# A minibinder for a Vogesella universal stress protein

The only tryptophan of this universal stress protein from Vogesella sits between two arginines, in a loop beside a hydrophobic strand and a pair of helices. That surface was the site for a 72-residue minibinder. Every structure and outcome here was computed, and no binding was measured.

Target: MYQHLTVALDGSHNARPALIEAVRLAAASKARLSLVHVVSLHDFAIESVGLLDSGALQAEARGRGQAILDEAADYAQKMGVAQPDCFLLEAPEGGSSMTQALVDCATQVASDLLVIGTHGHRGWRHLLMGSFAEEIMRKTTLPLLVVRNPEDDDNPLPSIG

Starting binder: RKRRIEYEVLFPNGTRFYIVLEFDDDDDDDDEFTITFEFVRRDEKESDDEQEEFLEFLREYFEERIERARRR

Computed backbone of the complex, before any changes:
Amino acid sequence: MYQHLTVALDGSHNARPALIEAVRLAAASKARLSLVHVVSLHDFAIESVGLLDSGALQAEARGRGQAILDEAADYAQKMGVAQPDCFLLEAPEGGSSMTQALVDCATQVASDLLVIGTHGHRGWRHLLMGSFAEEIMRKTTLPLLVVRNPEDDDNPLPSIG
Amino acid sequence: RKRRIEYEVLFPNGTRFYIVLEFDDDDDDDDEFTITFEFVRRDEKESDDEQEEFLEFLREYFEERIERARRR
């Protein structure tokens, strides 16, 4: 029985199914849950046209990241995971430094399972893994549960009590 | 109309399992959902006892979710 799950949250629609499954698994197995968000200033600066002050960019990126974690923690608590841990990590270079930060955090907290979402291409009985998941798999000794969201955003899972 | 959620479990040794939950949401049959559970091993590789124990846990977990949905 697994005792400590880590789920990576990127704030996108793809991460929501991963959060839901991680919370359900943690509640069902009475495991600890770590919620992780990795901030890339490089990627954030690209999206924030007109911001020139690197300190303001860093504070805004952290603020958005903390809001993602706060919302996820509230959800986890509502679903019966009483004290999720939250980690806001920084990977200034983006890319492979993001996956390294995530793997390092999961190792540091002694996690048993890493959960991520993906928007990989749909194939019959395949997921075409995104480069993020493949990179994590090369860097970690943990099993990886990948949760793929359907391309139809309006069609969530039925509620299962 | 059918909805589909796909999961993949990957182990560092390259072993992979593929899980599909399919839901049949047909408005003509409001009282009925169809859920197809498929647990597929992609590679045959040596697995250790911890990997097999985790896979058994996941199989039981998803089977319980499907069984609860069928009891509606």

The start had no reliable pose. A script chose substitutions, each time in the best design so far, the incumbent. Substitutions always refer to the binder.

## The helix and the first strand

With D28->A and F54->H, predicted affinity increased, and the mutant became the incumbent. A credible complex appeared, with helix residue H54 against the target's M1 and Y2, hydrogen-bonding to the latter. Loop residue A28 made no lasting contact. Histidine offers a polar ring where phenylalanine cannot hydrogen-bond, but neither substitution was tested alone.

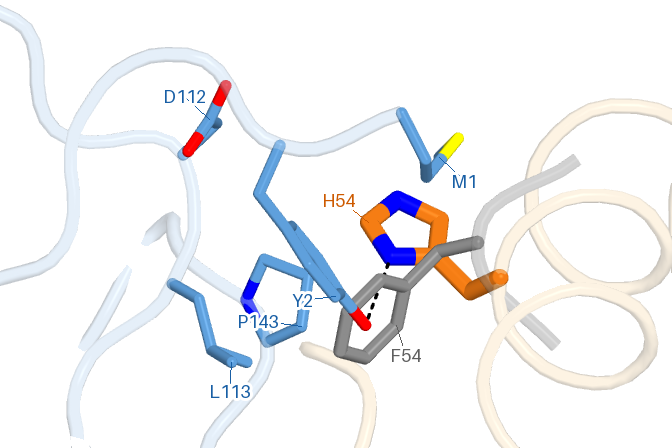
F54->H near the target's M1 and Y2, with the old side chain gray, the new orange and target residues blue. Only one of the repeated predictions is pictured each time, with dashes for its possible hydrogen bonds; the text counts only contacts that most of the models share.

R1->Q, I5->M and E38->Q were together expected to help, and were kept. None of these loop and strand positions held a steady contact before or after. The binder's L58 gained packing against target Y2, but the contacts offered little further explanation.

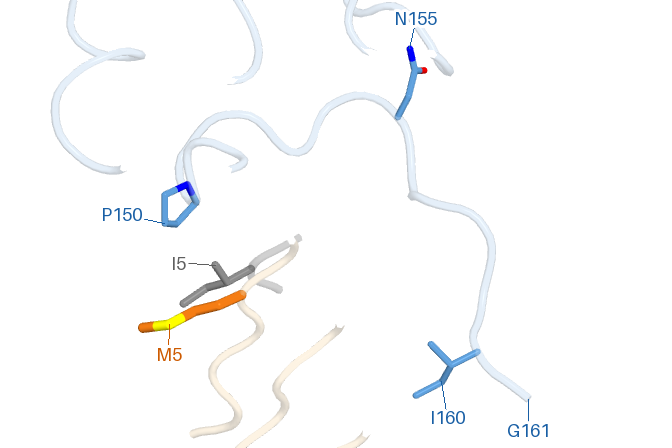
I5->M with the target's P150, N155, I160 and G161.

Next, V9->I and R65->Q were predicted to improve binding and were carried forward. On the first strand, I9 grazed the target's L144 and L145 as valine had, and now Y2 too. On the helix, R65 had formed a salt bridge with target E21 while crowding the like-charged R24, whereas Q65 merely brushed R24 and A28. Relieving repulsion may have outweighed losing the bridge and the packing of binder L58.

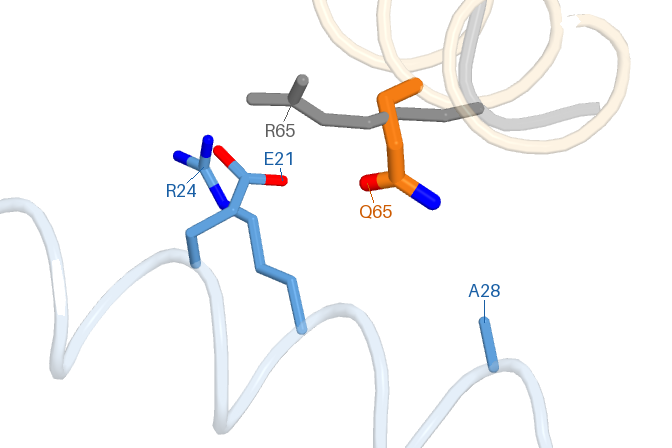
R65->Q beside the target's E21, R24 and A28.

The combination L10->A, P12->S, Y18->L and Y61->H was predicted to be severely damaging and was discarded. No dependable pose remained. L10 had packed against the target's M129, M137 and L144, P12 against T141 and L142, Y18 against W124, and Y61 along the helix from E21 to A28. Shrinking them all at once obscured which mattered.

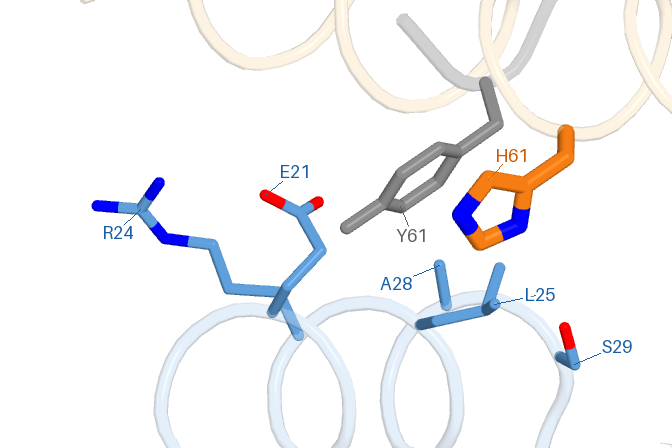
Y61->H laid onto the earlier pose, by the target's E21, R24, L25 and A28.

Predicted affinity fell sharply with P12->S and R16->V, so the incumbent stayed. The model again found no convincing placement. The loop proline had covered the target's T141 and L142, and R16, on the second strand, had lain against M129. Either loss could have been responsible.

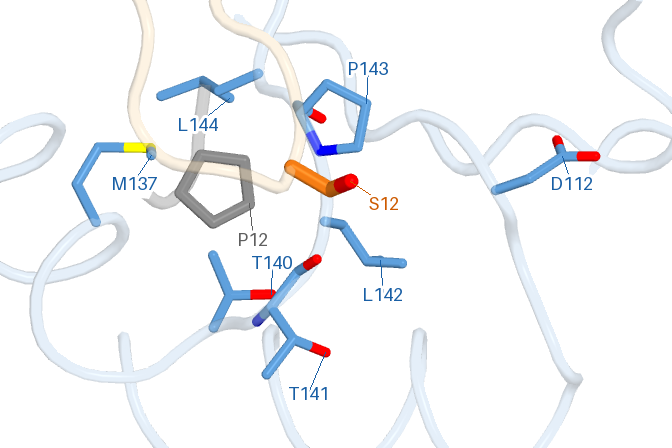
P12->S laid onto the earlier pose, near the target's T141 and L142.

L10->A with I66->V was predicted to be tolerated, with no real change, and was not adopted. Alanine gave up packing on the target's M129 and L144 but kept M137 and the backbone hydrogen bond to L144. Helix position 66 stayed out of contact. Strand pairing needs only the main chain, which may explain why leucine was dispensable.

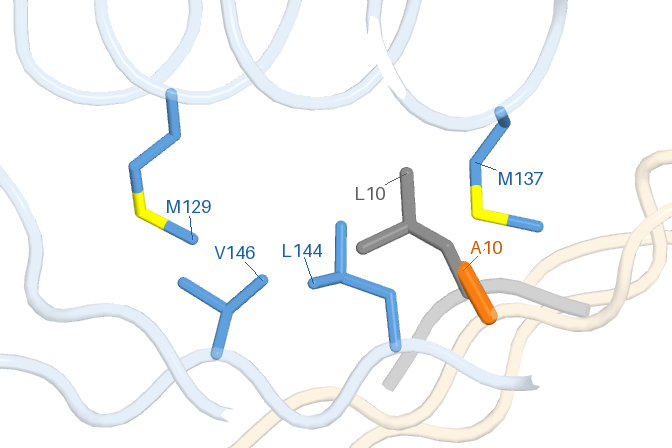
L10->A among the target's M129, M137, L144 and V146.

A mutant carrying E8->T, L10->A, F33->Y and E50->R was predicted to be advantageous and became the incumbent. T8 traded a salt bridge with target R148 for packing on M129, while positions 8 and 10 kept their backbone bonds to V146 and L144. Threonine's branched side chain generally suits a strand. Positions 33 and 50 made no steady contact. The pose also shifted, bringing binder I9, Y18 and V40 against target L145, H126 and L127 respectively, so no single substitution could take the credit.

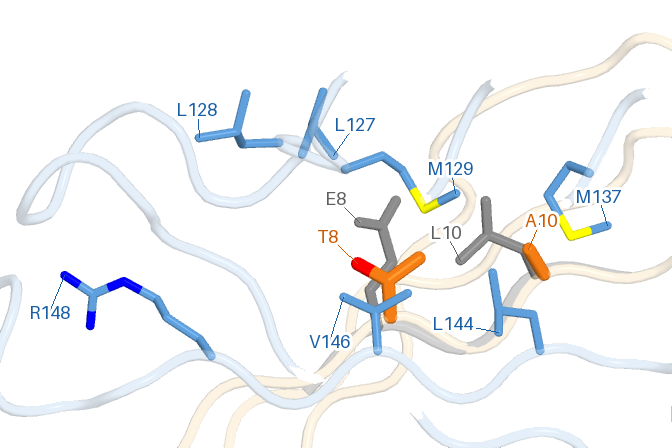
E8->T and L10->A facing the target's M129, M137, L144, V146 and R148.

## The helical face and the tryptophan loop

R16->A, E53->R, L58->P and F62->L were expected to hurt badly and were dropped. The complex could no longer be modelled reliably. R16 had packed on target M129 and formed a salt bridge with E134, while the substituted helix residues had only skimmed the target. Losing that bridge and putting proline inside a helix were both plausible causes.

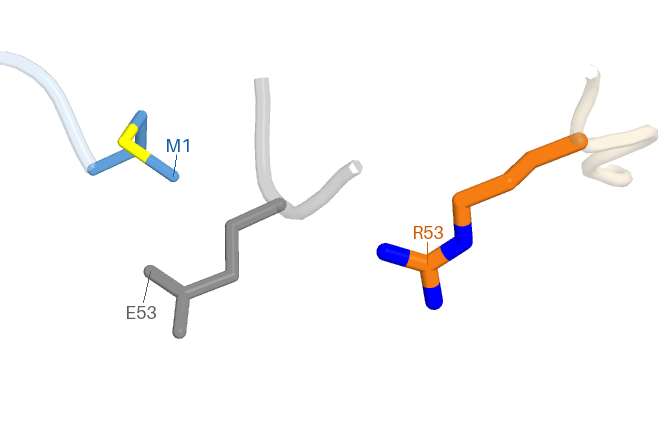
E53->R laid onto the earlier pose, next to the target's M1.

With F37->M, E53->Q and Y61->H, predicted affinity rose, giving a new incumbent. H61 retained the hydrogen bond to target E21 and packing on R24 and L25, though it lost tyrosine's reach to A28 and its bond to the L25 backbone. M37 stayed out of contact, and Q53 still grazed target M1. Elsewhere, binder R4 and E6 settled against target R122, while I9, A10 and V40 each lost some packing. A smaller polar ring apparently sufficed at 61, though the source of the gain was unclear.

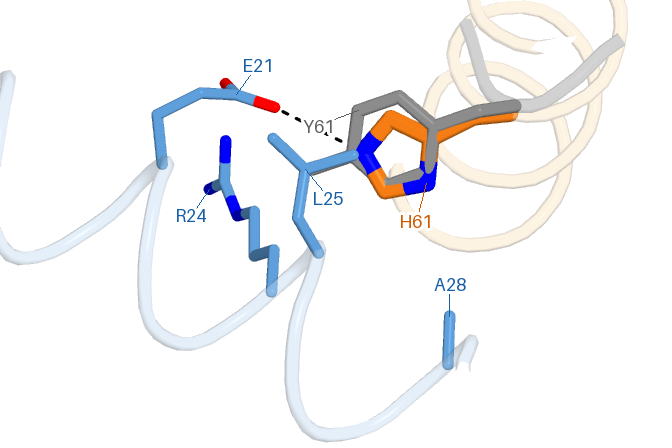
Y61->H against the target's E21, R24, L25 and A28.

P12->S, V40->I and R42->A were predicted to impair binding and were not kept. S12 held target T141 but lost L142. In another binder loop, I40 left target H126, and A42 lacked arginine's packing on W124 and R125. Removing a like charge near R125 evidently did not compensate. Binder R4 and E6 also stopped packing on target R122.

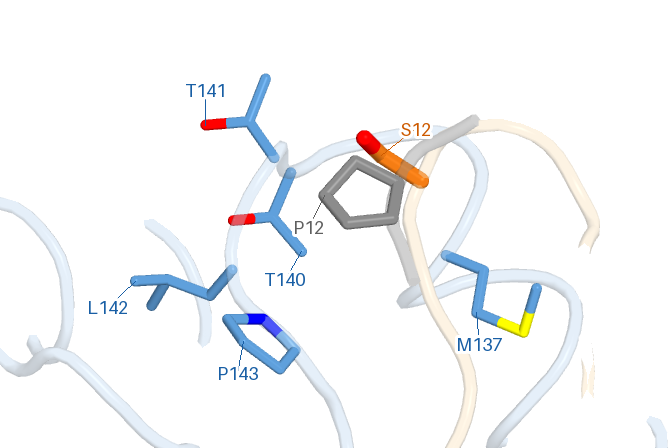
P12->S beside the target's T141, L142 and P143.

## The strand edge and its flanks

The set R4->E, E6->K, Y7->L and F57->M caused a large decrease in predicted affinity and was rejected. No trustworthy pose survived. E6 had formed salt bridges with the target's R122 and R148, which would tend to repel lysine. Y7 had hydrogen-bonded to target E21 and packed on L145 and V147, and F57 had covered M1 and Y2. Any benefit from an acid at position 4, near target R122, was hidden.

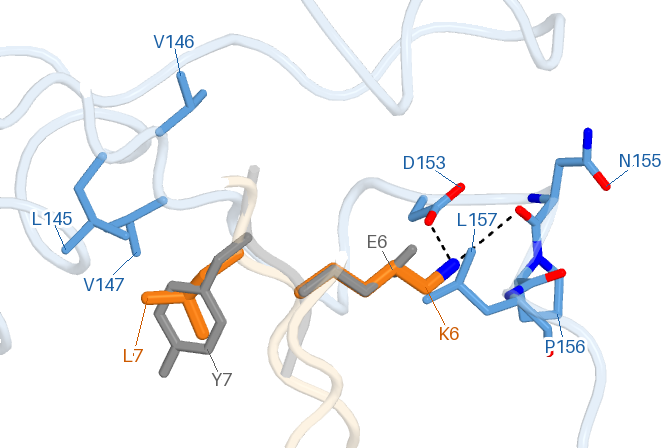
E6->K and Y7->L with the target's L145, V146, V147 and D153.

P12->S with T34->S was expected to hurt, and the incumbent stood. Serine at 12 again lost target L142, and packing on R122 and R125 diminished. Strand position 34 had no steady contact either way, making the proline the likelier cause.

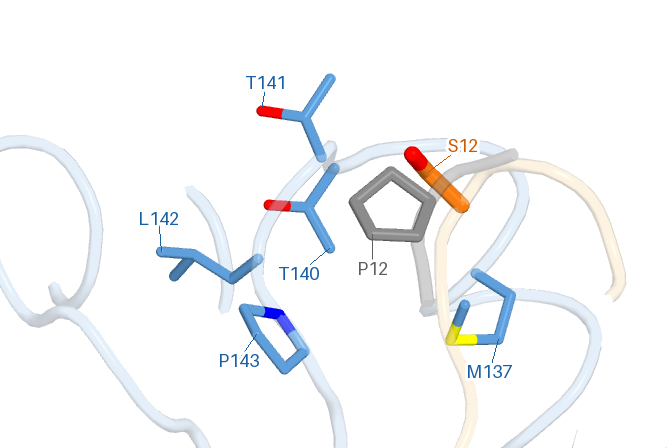
P12->S near the target's M137, T141 and L142.

R4->K, P12->E, R16->L and Q65->K were predicted to impair binding greatly and were set aside. K4 left target R122, and E12, like serine, missed L142. L16 exchanged the salt bridge to target E134 for packing on M129 and M137. K65 bridged to target E21 but put positive charge back beside R24. The new contacts seemingly could not offset these costs.

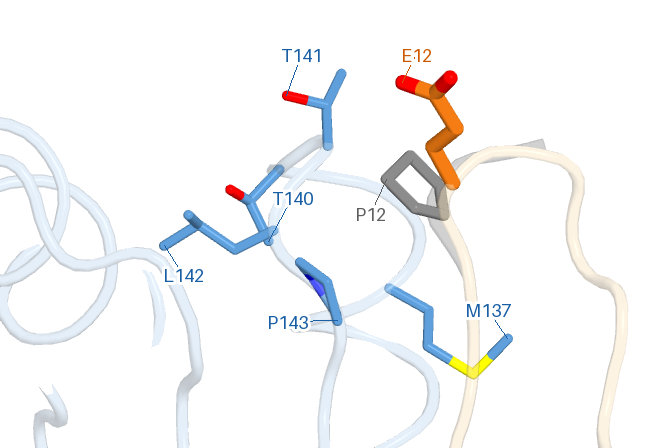
P12->E by the target's T141, L142 and P143.

For Y7->F, Q38->E and L58->I, predicted affinity dropped steeply, and none was retained. Without the hydroxyl, F7 lost its hydrogen bond to target E21, along with packing on L145. Binder H61 lost its bond to E21 too. On the third strand, E38 replaced glutamine's hydrogen bond and packing on target R125 with a salt bridge, while I58 remained marginal. Leaving target E21 without these partners was a plausible cost, though not isolated.

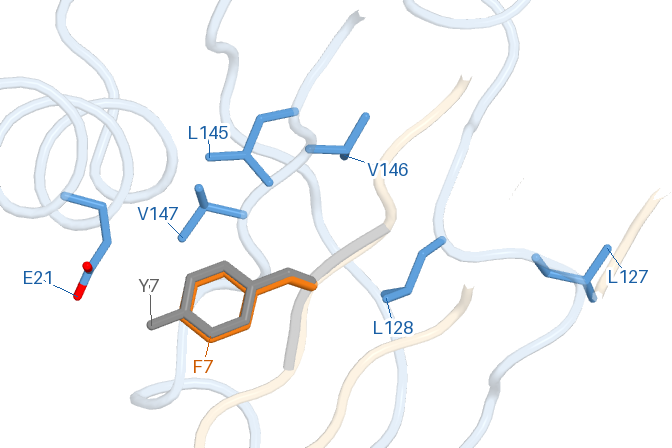
Y7->F with the target's E21, L145 and V147.

F39->A, L58->E and Q65->I were predicted to be highly damaging and went no further. The pose became uncertain, although F39 and L58 had only grazed the target and Q65 had simply rested on its R24. Those contacts explained little, and removing hydrophobic side chains may instead have weakened the binder's fold.

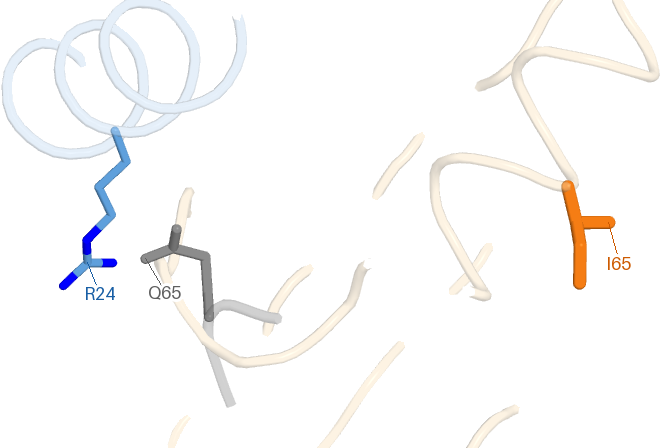
Q65->I laid onto the earlier pose, beside the target's R24.

Pairing P12->S with F23->R decreased predicted affinity, leaving the incumbent in place. Strand position 23 made no lasting contact, while packing on the target's L142 and R122 disappeared again. This recurrence suggested that proline both covers L142 and shapes the loop, although it was never replaced alone.

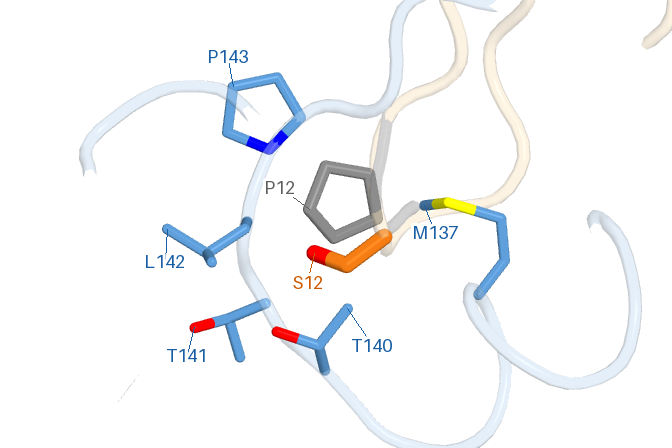
P12->S with the target's T140, T141 and L142.

## The rims of the site

R42->F, H54->Y and F57->W were expected to hurt substantially and were declined. Y54 lost the hydrogen bond to target Y2 but reached L113 and the D112 backbone. W57 left target M1 and spread over Y2, L5, L25, S29 and L113. Meanwhile, F42 abandoned the target's W124 and R125. Broader packing at one rim apparently did not repay these losses.

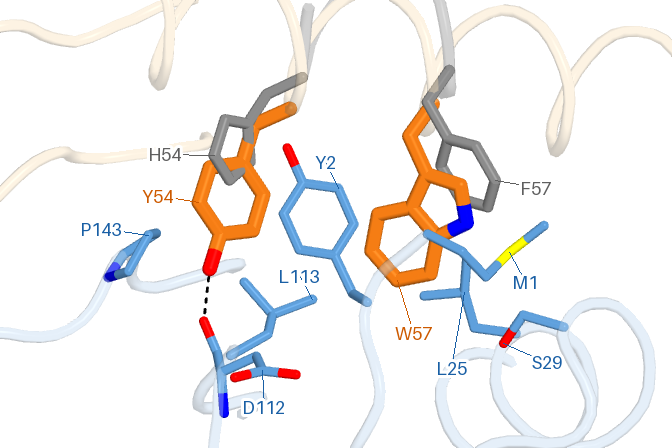
H54->Y and F57->W among the target's M1, Y2, L25, D112 and L113.

Predicted binding was heavily impaired by Y7->L, F11->L, R42->D and F57->N, which were also discarded. No credible complex remained. The mutant removed aromatic rings from against the target's L145, V147, P143 and Y2, and shortened the side chain lying on W124, so the blame could not be divided.

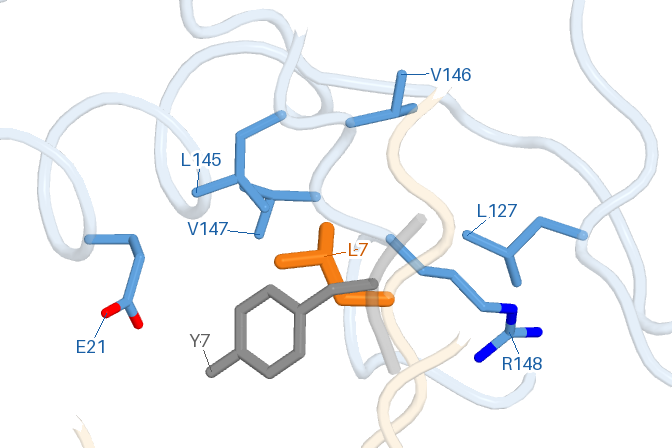
Y7->L laid onto the earlier pose, near the target's E21, L145 and V147.

I9->V, P12->S, Y18->L and V40->I produced a large fall in predicted affinity and were not adopted. Y18 had lain across the target's R125, H126 and L127, but leucine held none of them. I40 again left target H126, S12 lost L142, and V9 no longer grazed Y2. Detaching from the tryptophan loop probably added to the cost of losing proline.

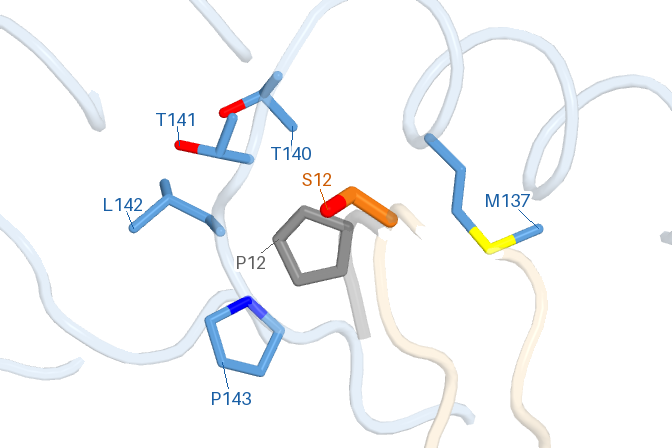
P12->S alongside the target's T141, L142 and P143.

## What the target favors

The best design was the incumbent established by F37->M, E53->Q and Y61->H. It had a confidently modelled interface and far better predicted binding than the start.

Final binder: QKRRMEYTIAFPNGTRFYIVLEFDDDDADDDEYTITMQFVRRDEKESDDRQEQHLEFLREHFEEQIERARRR

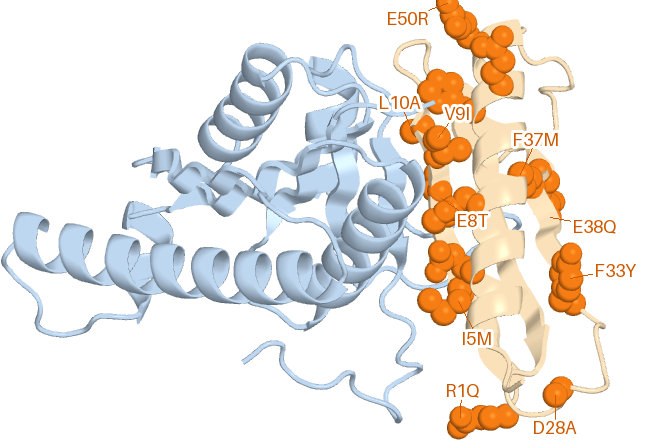
The final complex, target pale blue and binder pale orange, with side chains that differ from the start as orange spheres.

The predictions favored a binder strand pairing through positions 6, 8 and 10 with the target's R148, V146 and L144. Small side chains sufficed at 8 and 10. The preferred design had an acid at 6 for target R122 and R148, tyrosine at 7 for E21, phenylalanine at 11 for P143, and proline at 12 for L142.

Around that strand, the predictions favored arginine at binder position 16 for target E134, with binder Y18, Q38, V40 and R42 along the tryptophan loop. On the binder helix, they favored H54 and F57 against target Y2, a hydrogen-bonding ring at 61 for E21, and neutral glutamine at 65 beside R24.

Because substitutions came in groups, these preferences remained inferences. The predictions argued against replacing binder P12, Y7, Y18 or R16, putting positive charge at 6 or 65, placing proline or charge at 58, and assuming that a larger ring or a new salt bridge must help.